Student: The target is a YnfC family lipoprotein from Enterobacterales, possibly one domain of it: MEYTLNSNGMIKDTFFLGSKVSEHIYDKESNFVRSVFLFEDKVLSKNEVTYADSHERPLDYKITNSSGSSDGFIATNSCEYSEQLVPKLCQLTVQKTDSPPSKPTEMTVSTKVEFY
The starting binder is a minibinder of 71 residues: GKNIKKITVEIEIHKDGKVTKYTATLDPGDDKPAEFAVDVDDDDDDDVVVVFLMFPSKNKIILQPIVRKRR
Where does the one sit on the other?

Tutor: The binder's first strand lies along the target strand from Thr105 to Tyr116, and the two pair backbone to backbone. Binder strands 4 and 5 cover a greasy surface that includes the target's Met10, Ile11, Phe73, Val109 and Val113. Nearby, the target's Lys96 offers a positive charge, which the binder's Asp41 meets with a salt bridge. All structures and binding effects here are computed by a model, not measured in a laboratory.

Student: Trial 1 makes two replacements, I4L and K69L. What were those residues doing?

Tutor: Ile4, in a loop before strand 1, packs against the target's Val113 and Phe115. Lys69, on strand 5, hydrogen-bonds to Ser70 and to the backbone of Asp71. The pair is predicted to bind worse, so the working design stays as it was. Leu4 keeps Phe115 but loses Val113, while Leu69 only grazes Ser70, Asp71 and Phe73. Leucine has no polar group with which to keep the lysine's hydrogen bonds, but the trial can't say which replacement matters more.

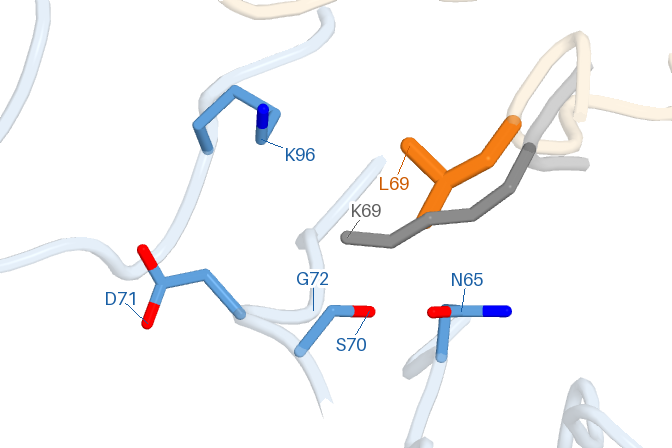
K69L on the binder, with the old side chain in gray, the new one in orange and target residues, including Ser70 and Asp71, in blue. These views use one predicted model apiece and draw its polar contacts as dashes; a bond that most other predictions lack is treated as absent in the text.

Student: Trial 2 pairs I7A with P65I. What is at stake there?

Tutor: Ile7, on strand 1, lightly touches the target's Thr111, Lys112 and Val113. Pro65, on strand 5, packs on Tyr61 and Asn77 and makes a backbone hydrogen bond to Tyr61. With both replaced, predicted affinity increases by a large margin, and both carry forward into the working design. Ala7 just grazes Val113, and Ile65 now packs on Leu59. Greasy isoleucine plausibly suits that leucine, yet the contacts don't explain so large a gain: Asp41 even loses its salt bridge with Lys96.

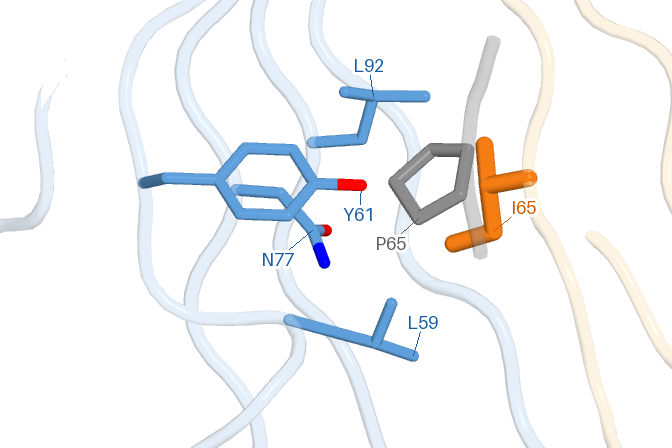
P65I on the binder, beside the target's Leu59, Tyr61, Asn77 and Leu92.

Student: In trial 3 the replacements are I11V and S57H. One trims a side chain and the other enlarges one.

Tutor: Ile11, on strand 1, packs on the target's Val109, whereas Ser57, near the end of strand 4, has no steady contact. The double replacement is computed to be neither favorable nor unfavorable, and it isn't kept. Val11 has only light contact with Val109, Ser110 and Thr111, as might be expected of a shorter side chain. His57 gains packing on the target's Asn8 and Gly9, which may offset that loss.

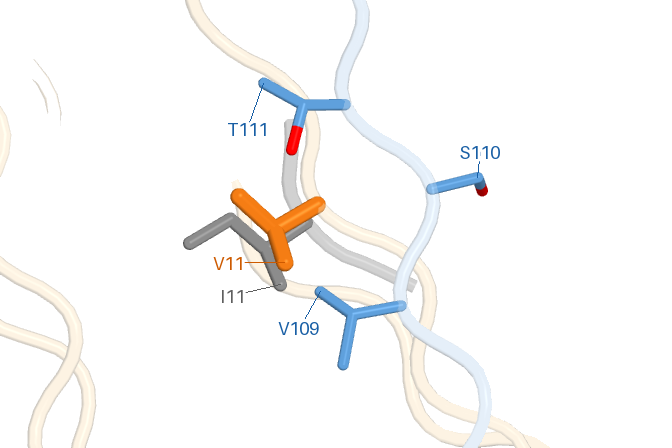
I11V on the binder, beside the target's Val109, Ser110 and Thr111.

Student: Trial 4 brings D47N and K69L. Isn't Lys69 the residue from trial 1?

Tutor: Yes, now in a different background. Its side chain bonds to the backbone of the target's Asp71 and packs on Phe73. The binder's Asp47, in a loop, lightly touches the target's Lys96. Predicted affinity is about unchanged, and the working design stands. Leu69 keeps Phe73 but gives up the hydrogen bond, and Asn47 has no steady contact. Meanwhile the binder's Asp44 forms a salt bridge with Lys96, an attraction of opposite charges that may compensate.

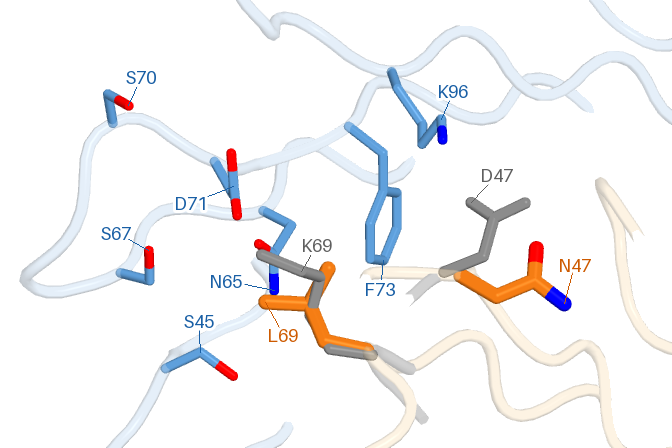
K69L and D47N on the binder, near target residues including Asp71, Phe73 and Lys96.

Student: For trial 5, D41L and Q64F. Both make the binder greasier.

Tutor: In the working design Asp41, in a loop, has no steady contact, and Gln64, on strand 5, packs on the target's Ile11. The new version is expected to bind about as strongly as the old, so neither replacement is adopted. Leu41 grazes Thr105. Phe64 reaches further, packing on Ile11, His24 and Phe32. Why that added aromatic contact brings no predicted gain isn't clear from the contacts.

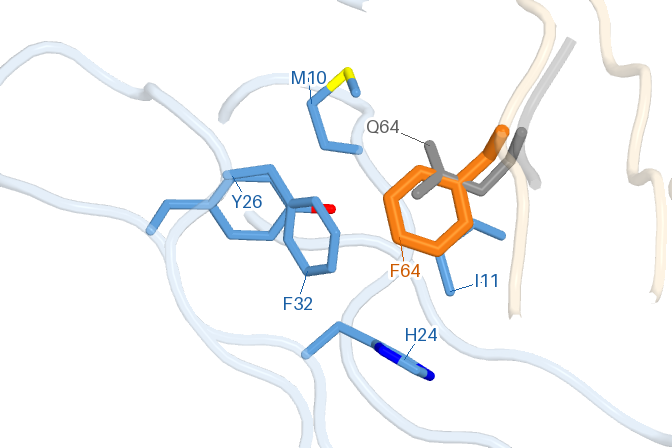
Q64F on the binder, beside target residues including Ile11, His24 and Phe32.

Student: Trial 6 has T25F and L53W, two changes to large aromatics.

Tutor: Neither old residue, Thr25 on strand 2 or Leu53 on strand 4, holds a steady contact with the target. Together the replacements are predicted to improve binding, and both join the working design. Trp53 packs on the target's Ile11, Thr14 and His24, while Phe25 only brushes Tyr116. The likely reason is tryptophan's broad aromatic surface, though the two replacements were never tested apart. Elsewhere, the binder's Gln64 gains packing on Tyr26.

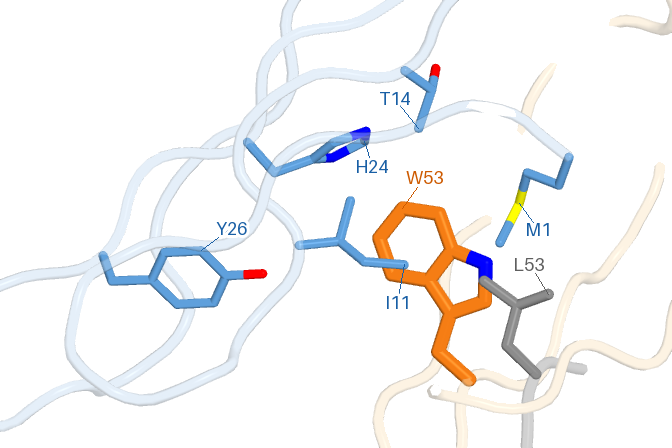
L53W on the binder, beside target residues including Ile11, Thr14 and His24.

Student: Trial 7 returns to two earlier positions, with I4V and K69I.

Tutor: Ile4 no longer has a steady contact in the working design. Lys69 still bonds through its side chain to the backbone of the target's Asp71. This version is expected to be a weaker binder and is set aside. Val4 still touches nothing steadily, and Ile69 swaps the hydrogen bond for packing on Phe73. The binder's Ile65 also loses the target's Tyr61. Losing the lysine's bond can't be the whole story, because trial 4 lost it too with no predicted cost.

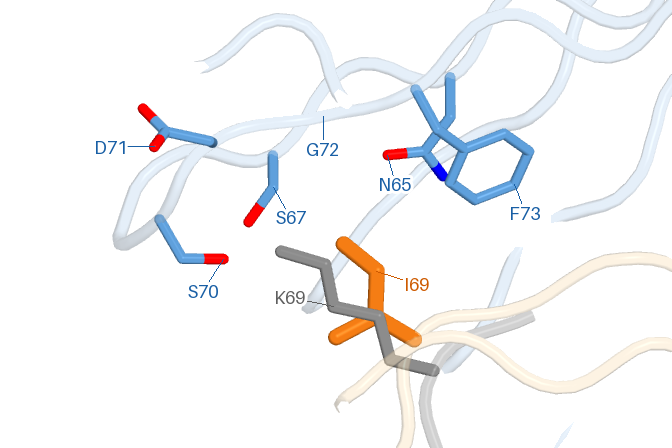
K69I on the binder, near target residues including Ser70, Asp71 and Phe73.

Student: Trial 8 tries A7Y with E35I. Position 7 was made small in trial 2, and now it becomes large.

Tutor: Ala7 packs on the target's Phe115, and Glu35, on strand 3, packs on Met1. The replacements are predicted to impair binding severely, so the working design doesn't change. Tyr7 packs on Val113, Ile35 has no steady contact, and the whole binder shifts. Val9 loses Val113 and Ile13 loses Val109. Probably the bulky tyrosine doesn't fit where alanine sat, although E35I could contribute.

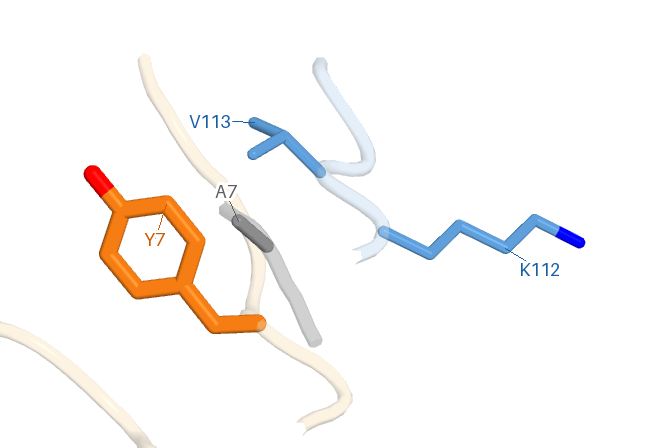
A7Y, with the old binder laid onto the new pose, beside the target's Lys112 and Val113.

Student: What about trial 9, K15H plus K69I?

Tutor: Lys15, at the end of strand 1, packs on the target's Thr105 and Met107, and Lys69 has its bond to the backbone of Asp71. Predicted affinity barely moves, and the replacements aren't carried forward. His15 only lightly touches Thr105, Glu106 and Met107. Ile69 packs on Phe73 and Lys96, which may balance what is lost. So isoleucine at 69 appears in one weaker version and one neutral one.

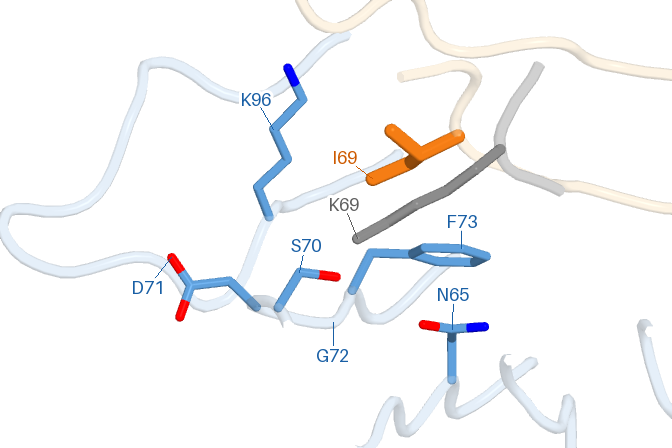
K69I on the binder, near target residues including Asp71, Phe73 and Lys96.

Student: In trial 10, K60M and I62M put two methionines on strand 5.

Tutor: Lys60 lightly touches the target's Phe115, and Ile62 packs on Met10. The result is computed to be strongly unfavorable, and the working design remains. Met62 still packs on Met10, while Met60 has no steady contact. The clearer loss is at the binder's Ile65, which no longer packs on Leu59 or Tyr61. Nothing in the contacts shows why the methionines would cause that.

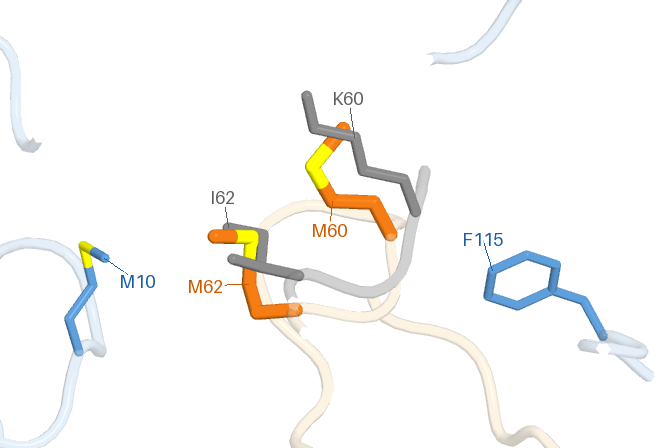
I62M and K60M on the binder, beside the target's Met10 and Phe115.

Student: Trial 11 replaces two residues with positive ones: D46R and I61K.

Tutor: Asp46, in a loop, is in light contact with the target's Lys96. Ile61, on strand 5, packs on Val113 and Phe115. The pair is predicted to bind worse and isn't kept. Arg46 has no steady contact, and Lys61 turns to Met10 and Asn31, hydrogen-bonding to the latter. The binder shifts: Asn3 now pairs with Tyr116 in place of Lys6, and Ala7 leaves Phe115. A charged lysine is probably a poor match for the greasy patch that isoleucine covered.

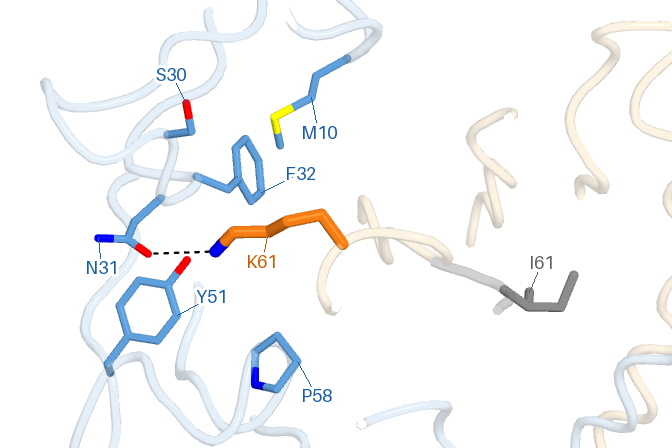
I61K, with the old binder laid onto the new pose, near target residues including Met10 and Asn31.

Student: Trial 12 changes neighbors on strand 1, V9Q and E10S.

Tutor: Val9 packs on the target's Val113, and Glu10 pairs through its backbone with Lys112. Predicted affinity decreases sharply, leaving the working design in place. Gln9 packs on and hydrogen-bonds to Thr111 instead, and Ser10 pairs with Ser110. The strand has slipped along the target, with Asn3 once more taking Lys6's place at Tyr116. Polar glutamine likely gives up the greasy contact that valine had with Val113, but E10S may share the blame.

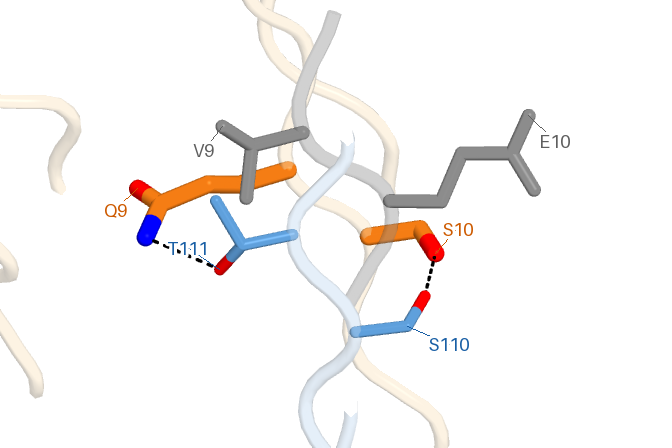
V9Q and E10S, with the old binder laid onto the new pose, beside the target's Ser110 and Thr111.

Student: And trial 13, E12S with H14L, further along the same strand?

Tutor: Both old residues pair through their backbones, Glu12 with the target's Ser110 and His14 with Thr108. The new version is expected to be a weaker binder and goes no further. Yet Ser12 and Leu14 keep exactly those pairings. The losses lie elsewhere: the binder's Ile62 leaves Met10, and its Ile65 leaves Tyr61 and Asn77. The contacts don't reveal how the replacements lead to that.

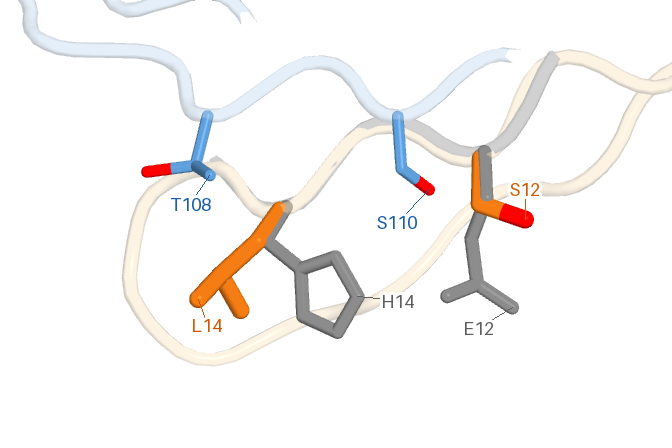
H14L and E12S on the binder, beside the target's Thr108 and Ser110.

Student: Trial 14 is F55Y and I61W, so both positions end up aromatic.

Tutor: Phe55, on strand 4, packs on the target's Met10 and Ile11, and Ile61 on Val113 and Phe115. Together the replacements are predicted to impair binding, and the working design is kept. Tyr55 holds both its contacts and adds a hydrogen bond to the backbone of Ile11. Trp61, by contrast, only skims Phe115. The poorer packing at 61 is the likelier cause, perhaps because tryptophan is too large there.

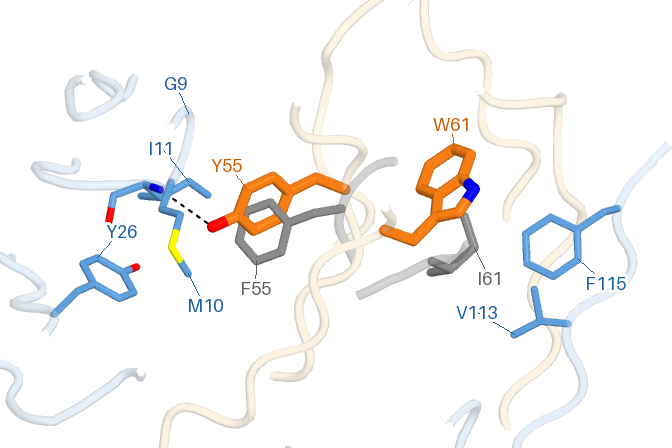
F55Y and I61W on the binder, near target residues including Met10, Ile11, Val113 and Phe115.

Student: Trial 15 takes the charge off two residues, with K15M and D46Q.

Tutor: Lys15 packs on the target's Thr105 and Met107, and Asp46 has a light contact with Lys96. This combination is predicted to bind much worse, so it is dropped. That is puzzling, since Met15 keeps both contacts and Gln46 gains a backbone hydrogen bond to Lys96. The binder's Lys5 does lose Phe115, and its Ile65 loses Tyr61, but such changes hardly account for so large a drop.

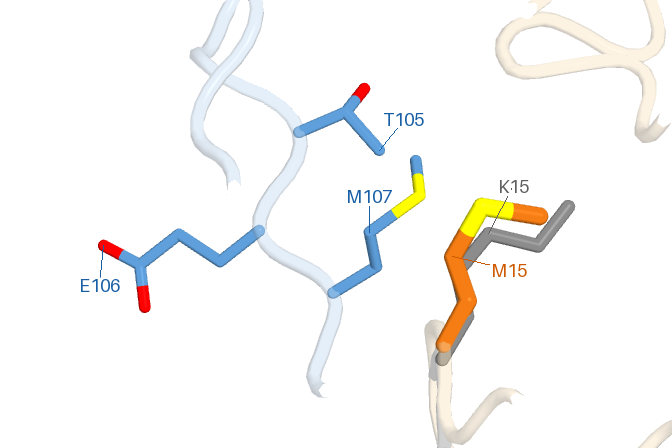
K15M on the binder, beside the target's Thr105, Glu106 and Met107.

Student: Next, trial 16: H14F and D44M.

Tutor: His14 pairs through its backbone with the target's Thr108, and Asp44, in a loop, has a salt bridge with Lys96. The change is computed to be unfavorable, and the working design carries on without it. Phe14 keeps the pairing, but Met44 has no steady contact. Uncharged methionine can't form a salt bridge, so that loss is a reasonable suspect. Ile65 also loses the target's Tyr61.

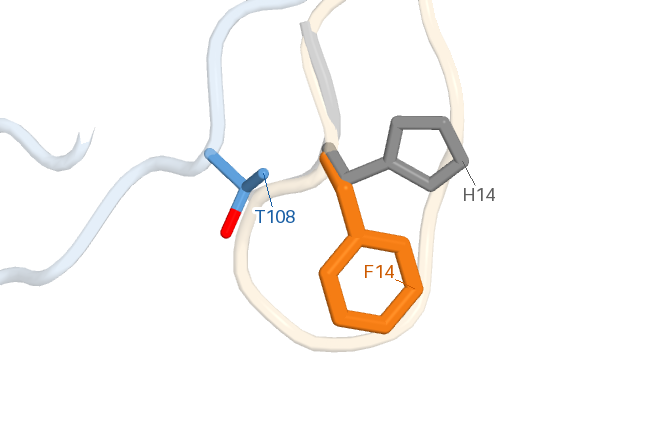
H14F on the binder, beside the target's Thr108.

Student: Trial 17 has K6D and Q64M.

Tutor: Lys6, on strand 1, pairs with the target's Tyr116 and packs on it. Gln64 hydrogen-bonds to Tyr26 and packs on Tyr26 and Phe32. Predicted affinity decreases, and neither replacement is taken up. Asp6 keeps the backbone pairing but not the packing. Met64 keeps the packing, but its side chain is poorly suited to hydrogen bonding, so the bond to Tyr26 goes. Either loss could contribute.

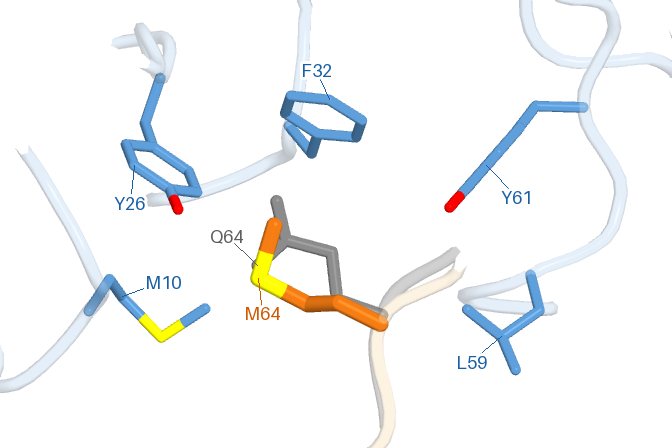
Q64M on the binder, near target residues including Tyr26 and Phe32.

Student: Trial 18 combines D44G with F55D.

Tutor: Here Asp44 has its salt bridge with the target's Lys96, and Phe55 its packing on Met10 and Ile11. The version is expected to be a far weaker binder, and the working design is unchanged. Neither Gly44 nor Asp55 has a steady contact, and the binder slips as in trials 11 and 12. A charged aspartate is probably a poor substitute for phenylalanine against greasy residues, while the lost salt bridge may add to the cost.

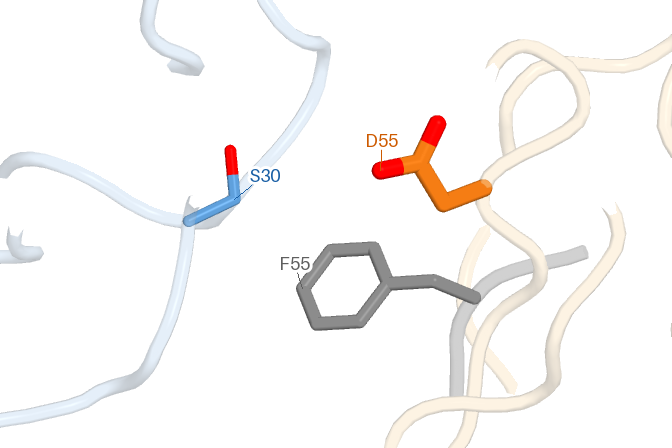
F55D, with the old binder laid onto the new pose, beside the target's Ser30.

Student: Trial 19 turns to strand 5, with I65A and V67L.

Tutor: Ile65 packs on the target's Leu59, Tyr61 and Asn77, with a backbone hydrogen bond to Tyr61. Val67 packs on Ile63, Phe73 and Ala75, with a backbone hydrogen bond to Asn47. Replacing both is predicted to weaken binding greatly, so neither is kept. Ala65 merely grazes Ile63, and Leu67 retains only Phe73. Both backbone bonds disappear. Alanine's small side chain probably can't cover what isoleucine did, though V67L may matter as well.

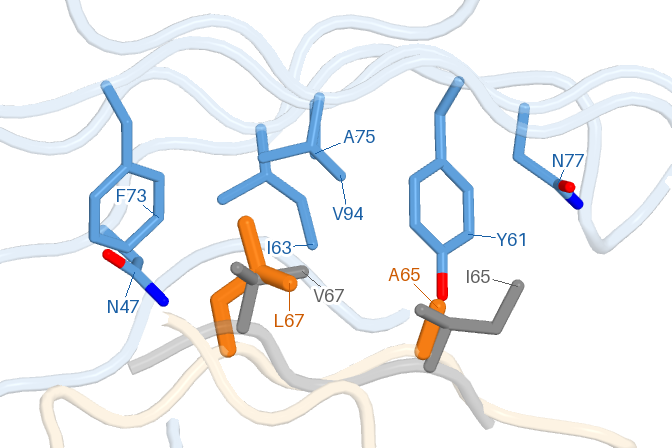
V67L and I65A on the binder, near target residues including Asn47, Leu59's neighbor Tyr61, Phe73 and Asn77.

Student: So which design comes out best overall?

Tutor: The one from trial 6, carrying I7A, P65I, T25F and L53W. It is predicted to bind far better than the start: GKNIKKATVEIEIHKDGKVTKYTAFLDPGDDKPAEFAVDVDDDDDDDVVVVFWMFPSKNKIILQIIVRKRR

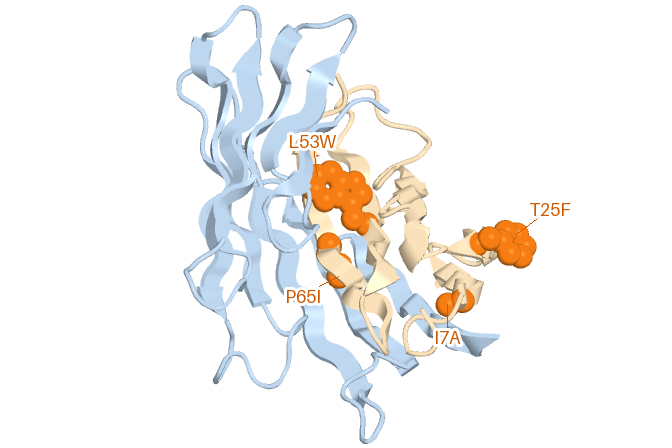
The whole final complex, with the target in pale blue, the binder in pale orange and the side chains that differ from the start as orange spheres.

Student: What does this target want from a binder, then?

Tutor: First, a strand to pair with its own. In the final design, binder residues 6, 8, 10, 12 and 14 pair with the target's Tyr116, Glu114, Lys112, Ser110 and Thr108. That is two residues along from the starting register. On this strand the predictions favor a small residue at 7 and a greasy one such as valine at 9.

Student: And on strands 4 and 5?

Tutor: They favor tryptophan at 53, over the target's Ile11, Thr14 and His24, and phenylalanine at 55, over Met10 and Ile11. Isoleucine looks best at 61, facing Val113 and Phe115, and at 65, facing Leu59 and Tyr61. Valine at 67 and glutamine at 64, which bonds to Tyr26, also appear worth keeping. An acid at 44 can answer the charge of Lys96.

Student: What should be avoided?

Tutor: The predictions disfavor versions with bulk at 7, charge at 55 or 61, a small side chain at 65, or no acid at 44. Position 69 is less clear, since losing its lysine is sometimes costly and sometimes neutral. So is 15, where histidine came out neutral and methionine much worse. Every trial changed two residues at once, so these lessons are leads to test one replacement at a time.